Student: The target is a MarR family winged helix-turn-helix transcriptional regulator from Epulopiscium sp. 'N.t. morphotype B'.

Target sequence: MKDDRSINRYLSQIYRKSIRFLQCKLAEEDVGCGQFTFLEQIFKYEGISQEELSNKLVIDKTTTARAVKKLEDKGYVRREKRINDKRTYGIYVTERAIAEHENIANAFRDLDNVFNDALTVSEKDTLINLLAKICNHSQMK

Starting minibinder: SPRARRVRRLRREVVAHAKKHGVFNEDVEFILNLVARHLARAKNEKAYSEVEAAMLAYFSKKLTGEQTEQLAKIIAAN

The predicted pose of the binder on its target:
């Protein structure tokens, strides 16, 4: 008997639905749904190299390069030689990204509210703890 | 440096404004630290002003119109 209720299948569905939700919420911003993750990390770790970004997100170098290029072409990031290591480029957010940060943050907050509306406070706390346990499992690191 | 002191003064006043109106939190603090770095590294007054405008645009989504106008005056005074 096949198990139709697998964790992996639900996570995949939730991920795809979440991306579609964010795309709809941010339709007027030029940042594509696949680019939000990269932009968030660049905000958090401004000056990060493209290789470091690829490793941190566990996303291949080609996909990372394409996403950064799209963000750069749309004026959300720029590449500059790093102050501490002029052999490499760091990735920095622009004035456009700063100005639009609240809209992006609100879209993620709205998505989180969809989850909060679907669950009780107790259920949400339990789910977060279980997801963190999976993320921190040695075989998943 | 004069630039570093200018940036610290502006950041301090913007933090106070955000706290006064109940919008200061970890996310705002994060953005203000990022803005301060960009202001400190601005090549010229035009670049500096562009970062200030981006900061104002960021806060315009969190503050009322009157509170945003007050913030614009704070920025202009620095």
């Amino acid at each position: 008997m096949k198990d139709d209720r697998s964790i992996n299948r639900y996570l995949s569905q939730i991920y795809r639905k979440s991306i579609r939700f964010l795309q709809c919420k941010l339709a007027e911003e030029d940042v594509g749904c696949g680019q939000f993750t990269f932009l968030e990390q660049i905000f958090k770790y401004e000056g990060i190299s493209q290789e470091e970004l690829s490793n941190k997100l566990v996303i291949d170098k080609t996909t990372t390069a394409r996403a950064v290029k799209k963000l750069e072409d749309k004026g959300y990031v720029r590449r500059e030689k790093r102050i501490n290591d002029k052999r490499t480029y760091g990735i920095y957010v622009t004035e456009r990204a700063i100005a639009e940060h609240e809209n992006i943050a609100n879209a993620f907050r709205d998505l989180d509210n969809v989850f909060n509306d679907a669950l009780t406070v107790s259920e949400k706390d339990t789910l977060i703890n279980l997801l963190a346990k999976i993320c921190n499992h040695s075989q998943m690191k | 440096s004069p630039r570093a002191r200018r940036v610290r003064r502006l950041r301090r006043e913007v933090v106070a404004h955000a706290k006064k109106h109940g919008v200061f939190n970890e996310d705002v603090e994060f953005i203000l630290n990022l803005v301060a770095r960009h202001l400190a590294r601005a090549k010229n007054e035009k670049a500096y002003s562009e970062v200030e405008a981006a900061m104002l645009a960021y806060f315009s989504k969190k503050l009322t119109g009157e509170q945003t106008e007050q913030l614009a005056k704070i920025i202009a005074a620095n």

Tutor: All structures and binding effects here are computed rather than measured, so they may be mistaken.

Student: What does Glu52Lys do in the binder's third helix?

Tutor: The design ranks about level with the start, which remains the current lead. Neither glutamate nor lysine keeps a steady contact with the target, which probably explains why reversing the charge matters so little. Elsewhere, binder Val35 comes into contact with target Ile98, with no evident benefit.

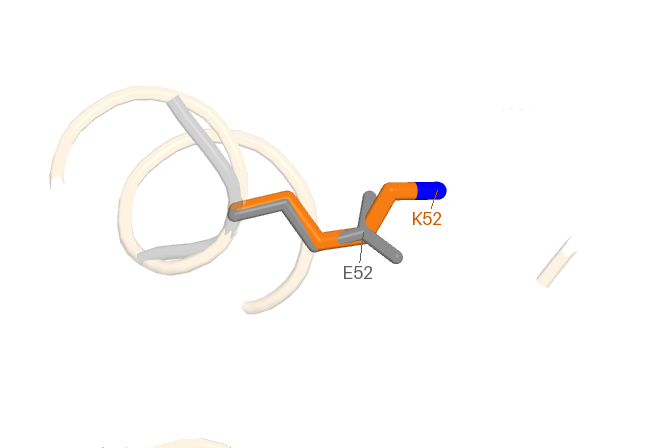
Glu52Lys has no target residue near enough to draw; close-ups show the old side chain in gray, the new one in orange and target residues in blue. Throughout, dashed lines are the polar contacts of just the one model drawn; some don't hold up in repeat predictions, and the text doesn't count them.

Student: What about His38Asn, in the second helix?

Tutor: It is a far poorer predicted binder. His38 hydrogen-bonds to target Glu46 and nestles against that residue, Val93 and Ile98. With asparagine, the binder has no reliable placement on the target. The shorter amide may be unable to supply both the hydrogen bond and the ring's packing surface.

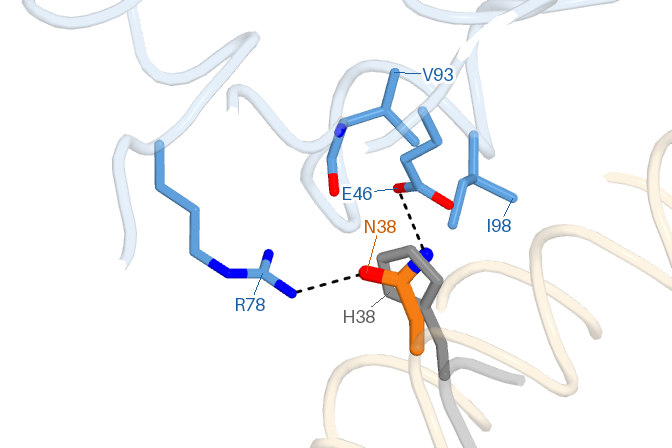
His38Asn is shown with target Glu46, Arg78, Val93 and Ile98.

Student: And Ile31Asp, on the same helix?

Tutor: That design ranks far worse. Ile31 lies against target His101, while the aspartate version has an uncertain pose. A likely cost is putting a charge, which prefers water, where a hydrocarbon side chain covers the target's ring.

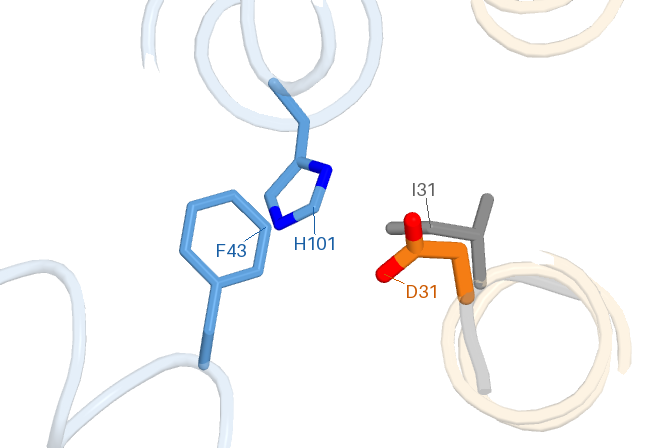
Ile31Asp, laid onto the earlier design's pose, is shown with target Phe43 and His101.

Student: How does Tyr58Gln fare in the third helix?

Tutor: The modelled interaction gets weaker. Tyr58 rests on target His101 and Glu102. Glutamine still touches Glu102 and hydrogen-bonds to both its side chain and its backbone, but loses His101. Binder Ala54 also gains contact with target Ala99. The new bonds apparently do not make up for the broad aromatic ring, perhaps because they only replace bonds to water.

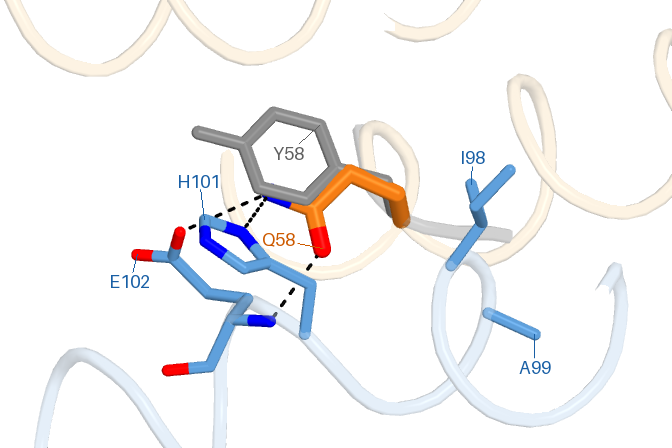
Tyr58Gln is shown with target Ile98, Ala99, His101 and Glu102.

Student: What happens with Ile31His?

Tutor: It is inferior to the start by the score, though less severely than the aspartate design. Where isoleucine meets target His101, histidine leaves the pose too doubtful to read contacts from. My inference is that this spot prefers a nonpolar side chain to a polar ring.

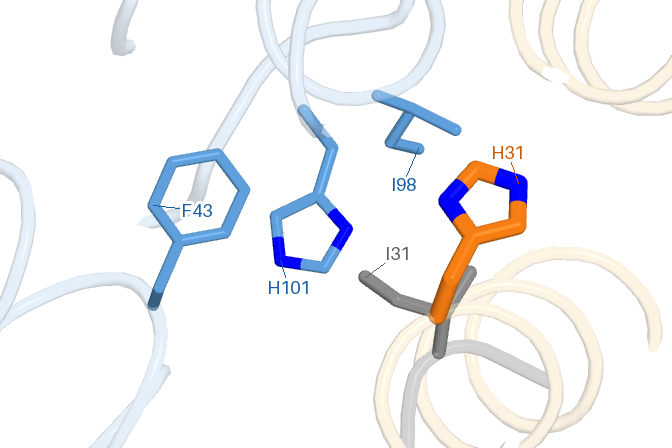
Ile31His is shown with target Phe43, Ile98 and His101.

Student: Does Val51Ile, in the third helix, change anything?

Tutor: Predicted binding is essentially unchanged, so the start stays the current lead. Both side chains lean on target Glu95, and the extra carbon finds no new partner. The contact between binder Val35 and target Ile98 appears here too, again without moving the ranking.

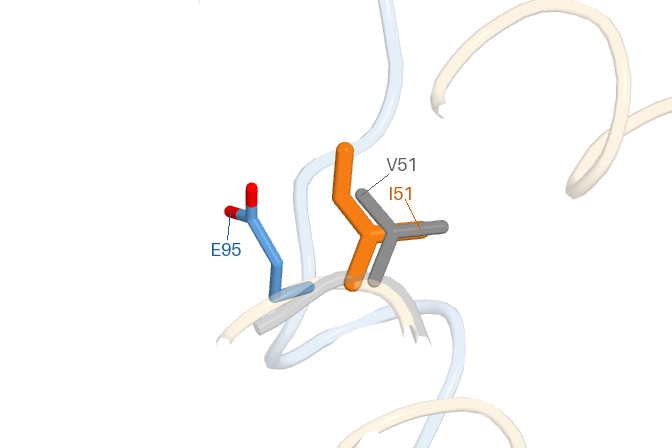
Val51Ile is shown with target Glu95.

Student: What does Arg37Thr do in the second helix?

Tutor: This mutation is predicted to weaken binding. Arg37 forms a salt bridge with target Glu46, whereas the short, neutral threonine makes no lasting contact. Binder Phe30 also loses touch with target Lys44. Arginine's reach and positive charge seem well suited to that glutamate.

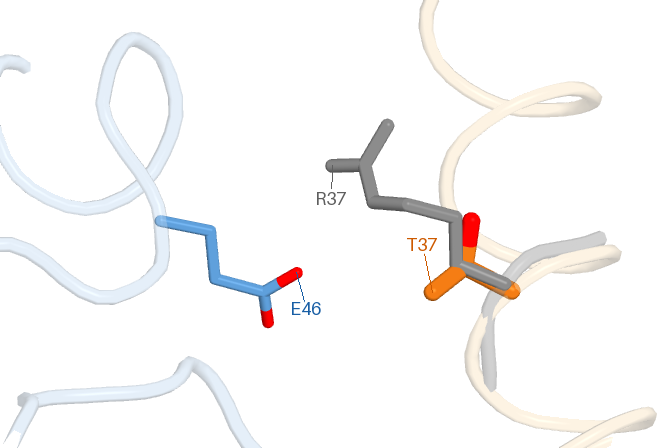
Arg37Thr is shown with target Glu46.

Student: And Lys62Leu, in the third helix?

Tutor: The design ranks better and becomes the current lead. Lys62 lies against target Glu102 and forms a salt bridge with it; leucine keeps the contact without the charge pairing. Binder Val35 gains target Ile98, while binder Lys61 loses target Asn103.

Student: How can giving up a salt bridge help?

Tutor: The contacts don't settle that, since the Val35 contact also appears in designs that rank no better. An exposed salt bridge can be worth little, and leucine may cover the glutamate's carbon stem well while favoring the helix.

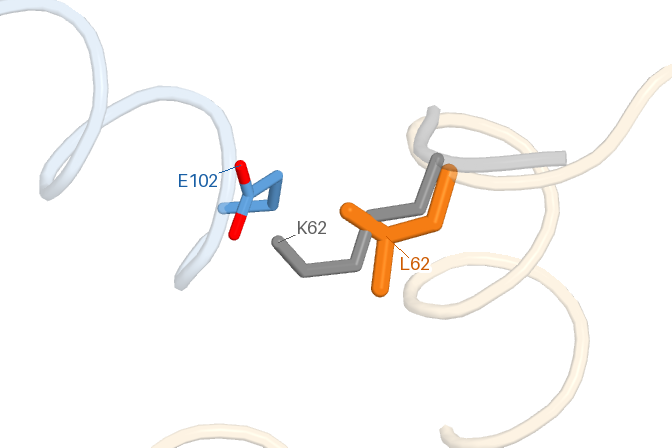
Lys62Leu is shown with target Glu102.

Student: With Leu62 in place, what does Tyr58Lys do?

Tutor: It is predicted to weaken binding greatly. In the current lead, Tyr58 sits against target Glu102, and with lysine no dependable pose emerges. A positive charge might look like a match for the glutamate, but a flexible chain is probably a poor substitute for the flat ring.

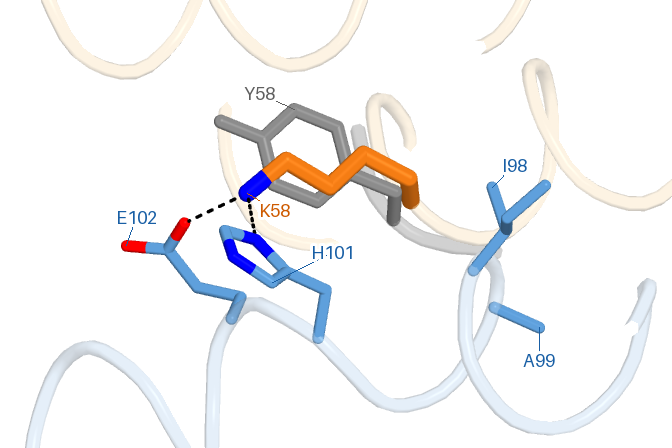
Tyr58Lys is shown with target Ile98, Ala99, His101 and Glu102.

Student: What about Tyr58His?

Tutor: This is a poorer predicted binder than the current lead. Histidine keeps the contact with target Glu102, hydrogen-bonds to its backbone and also touches target His101, while binder Val35 loses target Ile98. Taken with glutamine and lysine, this suggests that tyrosine's larger aromatic surface matters more than added polar interactions.

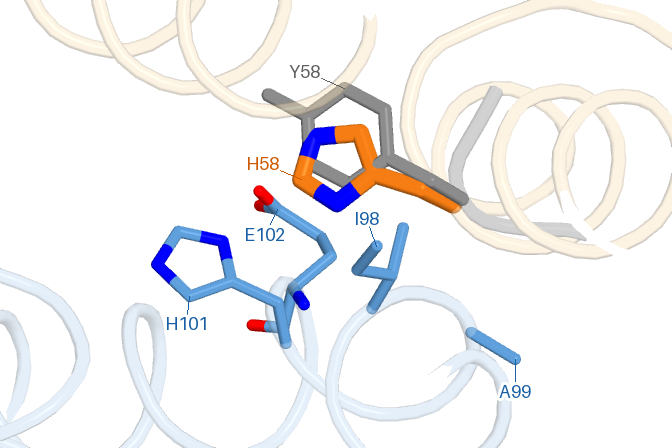
Tyr58His is shown with target Ile98, Ala99, His101 and Glu102.

Student: How does Val51Leu compare with the current lead?

Tutor: It ranks worse. Leucine touches target Glu95 just as valine does, but in the second helix binder His38 loses target Ile98 and binder Ile31 gains target Phe43. Valine and the tolerated isoleucine both branch next to the backbone. Leucine branches farther out, which may nudge the helices into a less favorable fit.

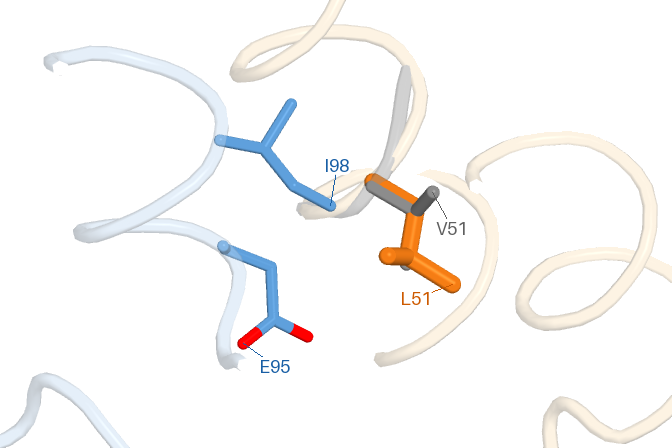
Val51Leu is shown with target Glu95 and Ile98.

Student: What is the effect of His38Gln?

Tutor: The modelled interaction gets much weaker. Glutamine preserves the hydrogen bond to target Glu46 and adds one to the backbone of target Val93, but histidine's close packing against Glu46, Val93 and Ile98 is gone. Since both amides tried here do so poorly, the ring's shape seems to matter beyond its hydrogen bonding.

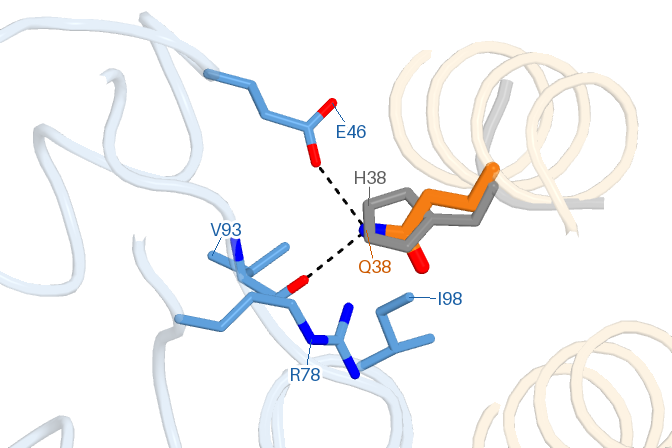
His38Gln is shown with target Glu46, Arg78, Val93 and Ile98.

Student: And Arg41Ile, farther along the second helix?

Tutor: By the score, that design is inferior. In the current lead, Arg41 makes a salt bridge with Glu80, on a strand of the target. Isoleucine has no stable contact there, presumably because it lacks both the length and the charge.

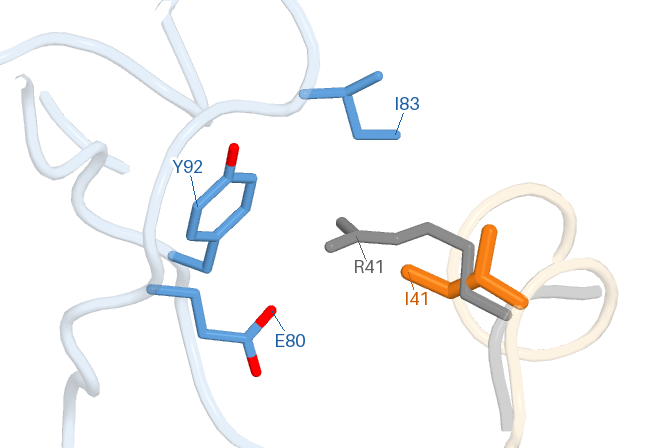
Arg41Ile is shown with target Glu80, Ile83 and Tyr92.

Student: Where does Ile31Lys rank?

Tutor: Far worse than the current lead. Isoleucine's contact with target His101 gives way to a complex with no trustworthy pose. Both charges and a polar ring now do poorly at this position, which points to a need for nonpolar packing.

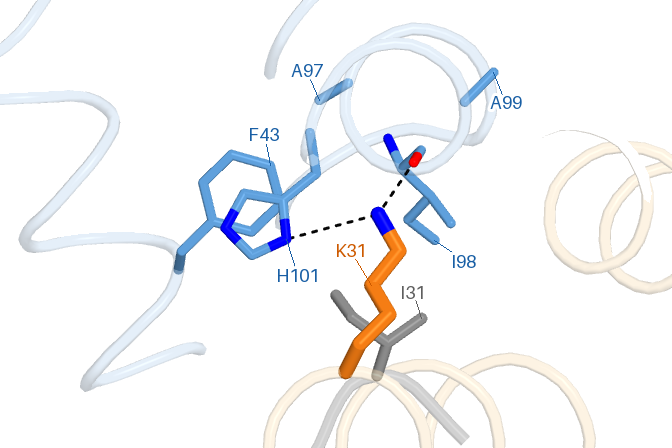
Ile31Lys is shown with target Phe43, Ala97, Ile98, Ala99 and His101.

Student: What does Leu34Ile do in the second helix?

Tutor: It is predicted to strengthen binding, and the current lead now carries Ile34 with Leu62. Leu34 touches target Phe43, Glu46, Val93 and Ile98, while isoleucine touches just Phe43 and Ile98. Binder Ile31 gains target Phe43, and binder His38 no longer presses against target Glu46. The two side chains are the same size, so the different branching may suit this largely hydrophobic patch, though the contacts alone don't explain the gain.

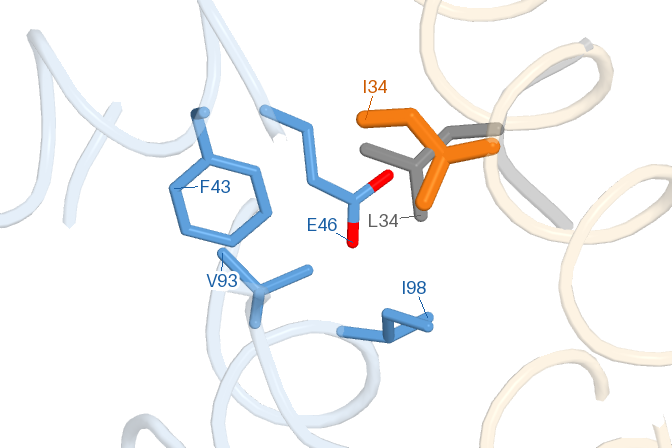
Leu34Ile is shown with target Phe43, Glu46, Val93 and Ile98.

Student: How about Ala57Trp, in the third helix?

Tutor: The design is a poorer predicted binder. Alanine touches target Ala99, and the much larger tryptophan reaches no additional residue. There seems to be no pocket for the ring, so it may crowd the site or remain exposed.

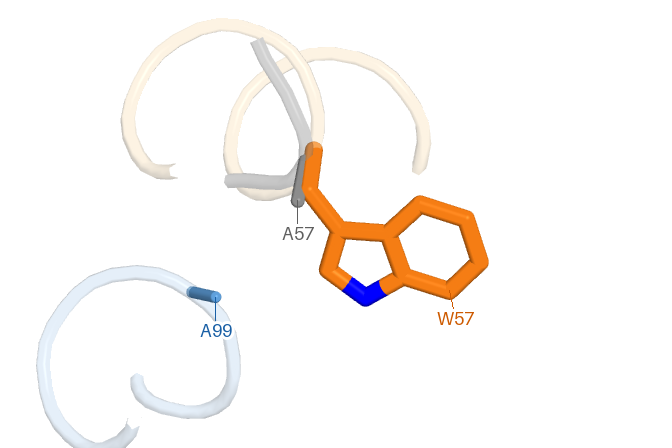
Ala57Trp is shown with target Ala99.

Student: What happens with Phe30Met, in the second helix?

Tutor: The modelled interaction gets stronger, and this design takes over as the current lead. Phe30 contacts target Phe43 and Lys44; methionine keeps Phe43 and trades Lys44 for His101. Binder Asp27 also reaches target His101, and binder Ile34 picks up target Glu46 and Val93, although binder His38 loses target Ile98. The flexible, nonpolar methionine may fit against the target's two rings more easily, letting its neighbors settle in.

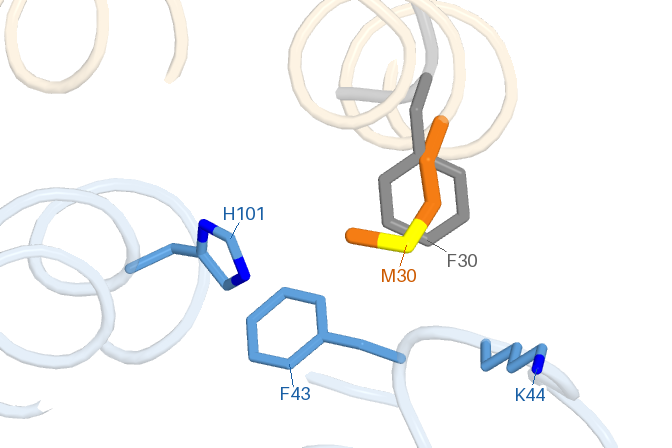
Phe30Met is shown with target Phe43, Lys44 and His101.

Student: Which design is best overall?

Tutor: That one, combining Phe30Met, Leu34Ile and Lys62Leu. It ranks far better than the start, and its interface is predicted with confidence.

Final sequence: SPRARRVRRLRREVVAHAKKHGVFNEDVEMILNIVARHLARAKNEKAYSEVEAAMLAYFSKLLTGEQTEQLAKIIAAN

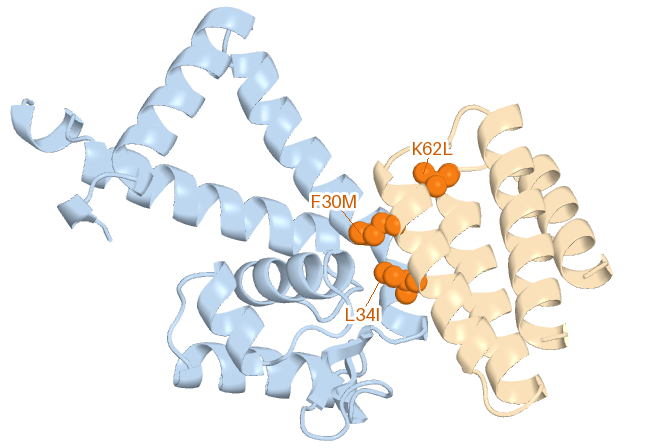
The whole final complex is shown with the target in pale blue, the binder in pale orange and the side chains that differ from the start as orange spheres.

Student: So what does this target want from a binder?

Tutor: The predictions favor a well-shaped nonpolar face on the binder's second helix, with Met30 and Ile31 against target Phe43 and His101, and Ile34 and Val35 against target Ile98. Beside them, binder His38 supplies a ring that covers target Val93 and hydrogen-bonds to target Glu46. Long, positive side chains are favored at binder positions 37 and 41, where arginines pair with target Glu46 and Glu80. Binder Asp27 also pairs with target Arg109, though no mutation tests its value.

On the binder's third helix, the predictions favor Tyr58 spread across target Ile98, His101 and Glu102, with leucine rather than lysine at position 62. Valine or isoleucine suits position 51 beside target Glu95, and the small Ala57 suits target Ala99.

They argue against charged or polar side chains at binder position 31, leucine at 51, tryptophan at 57 and short, uncharged replacements for the two arginines. They also disfavor exchanging His38 for an amide or Tyr58 for a more polar residue, even when the exchange brings new hydrogen bonds.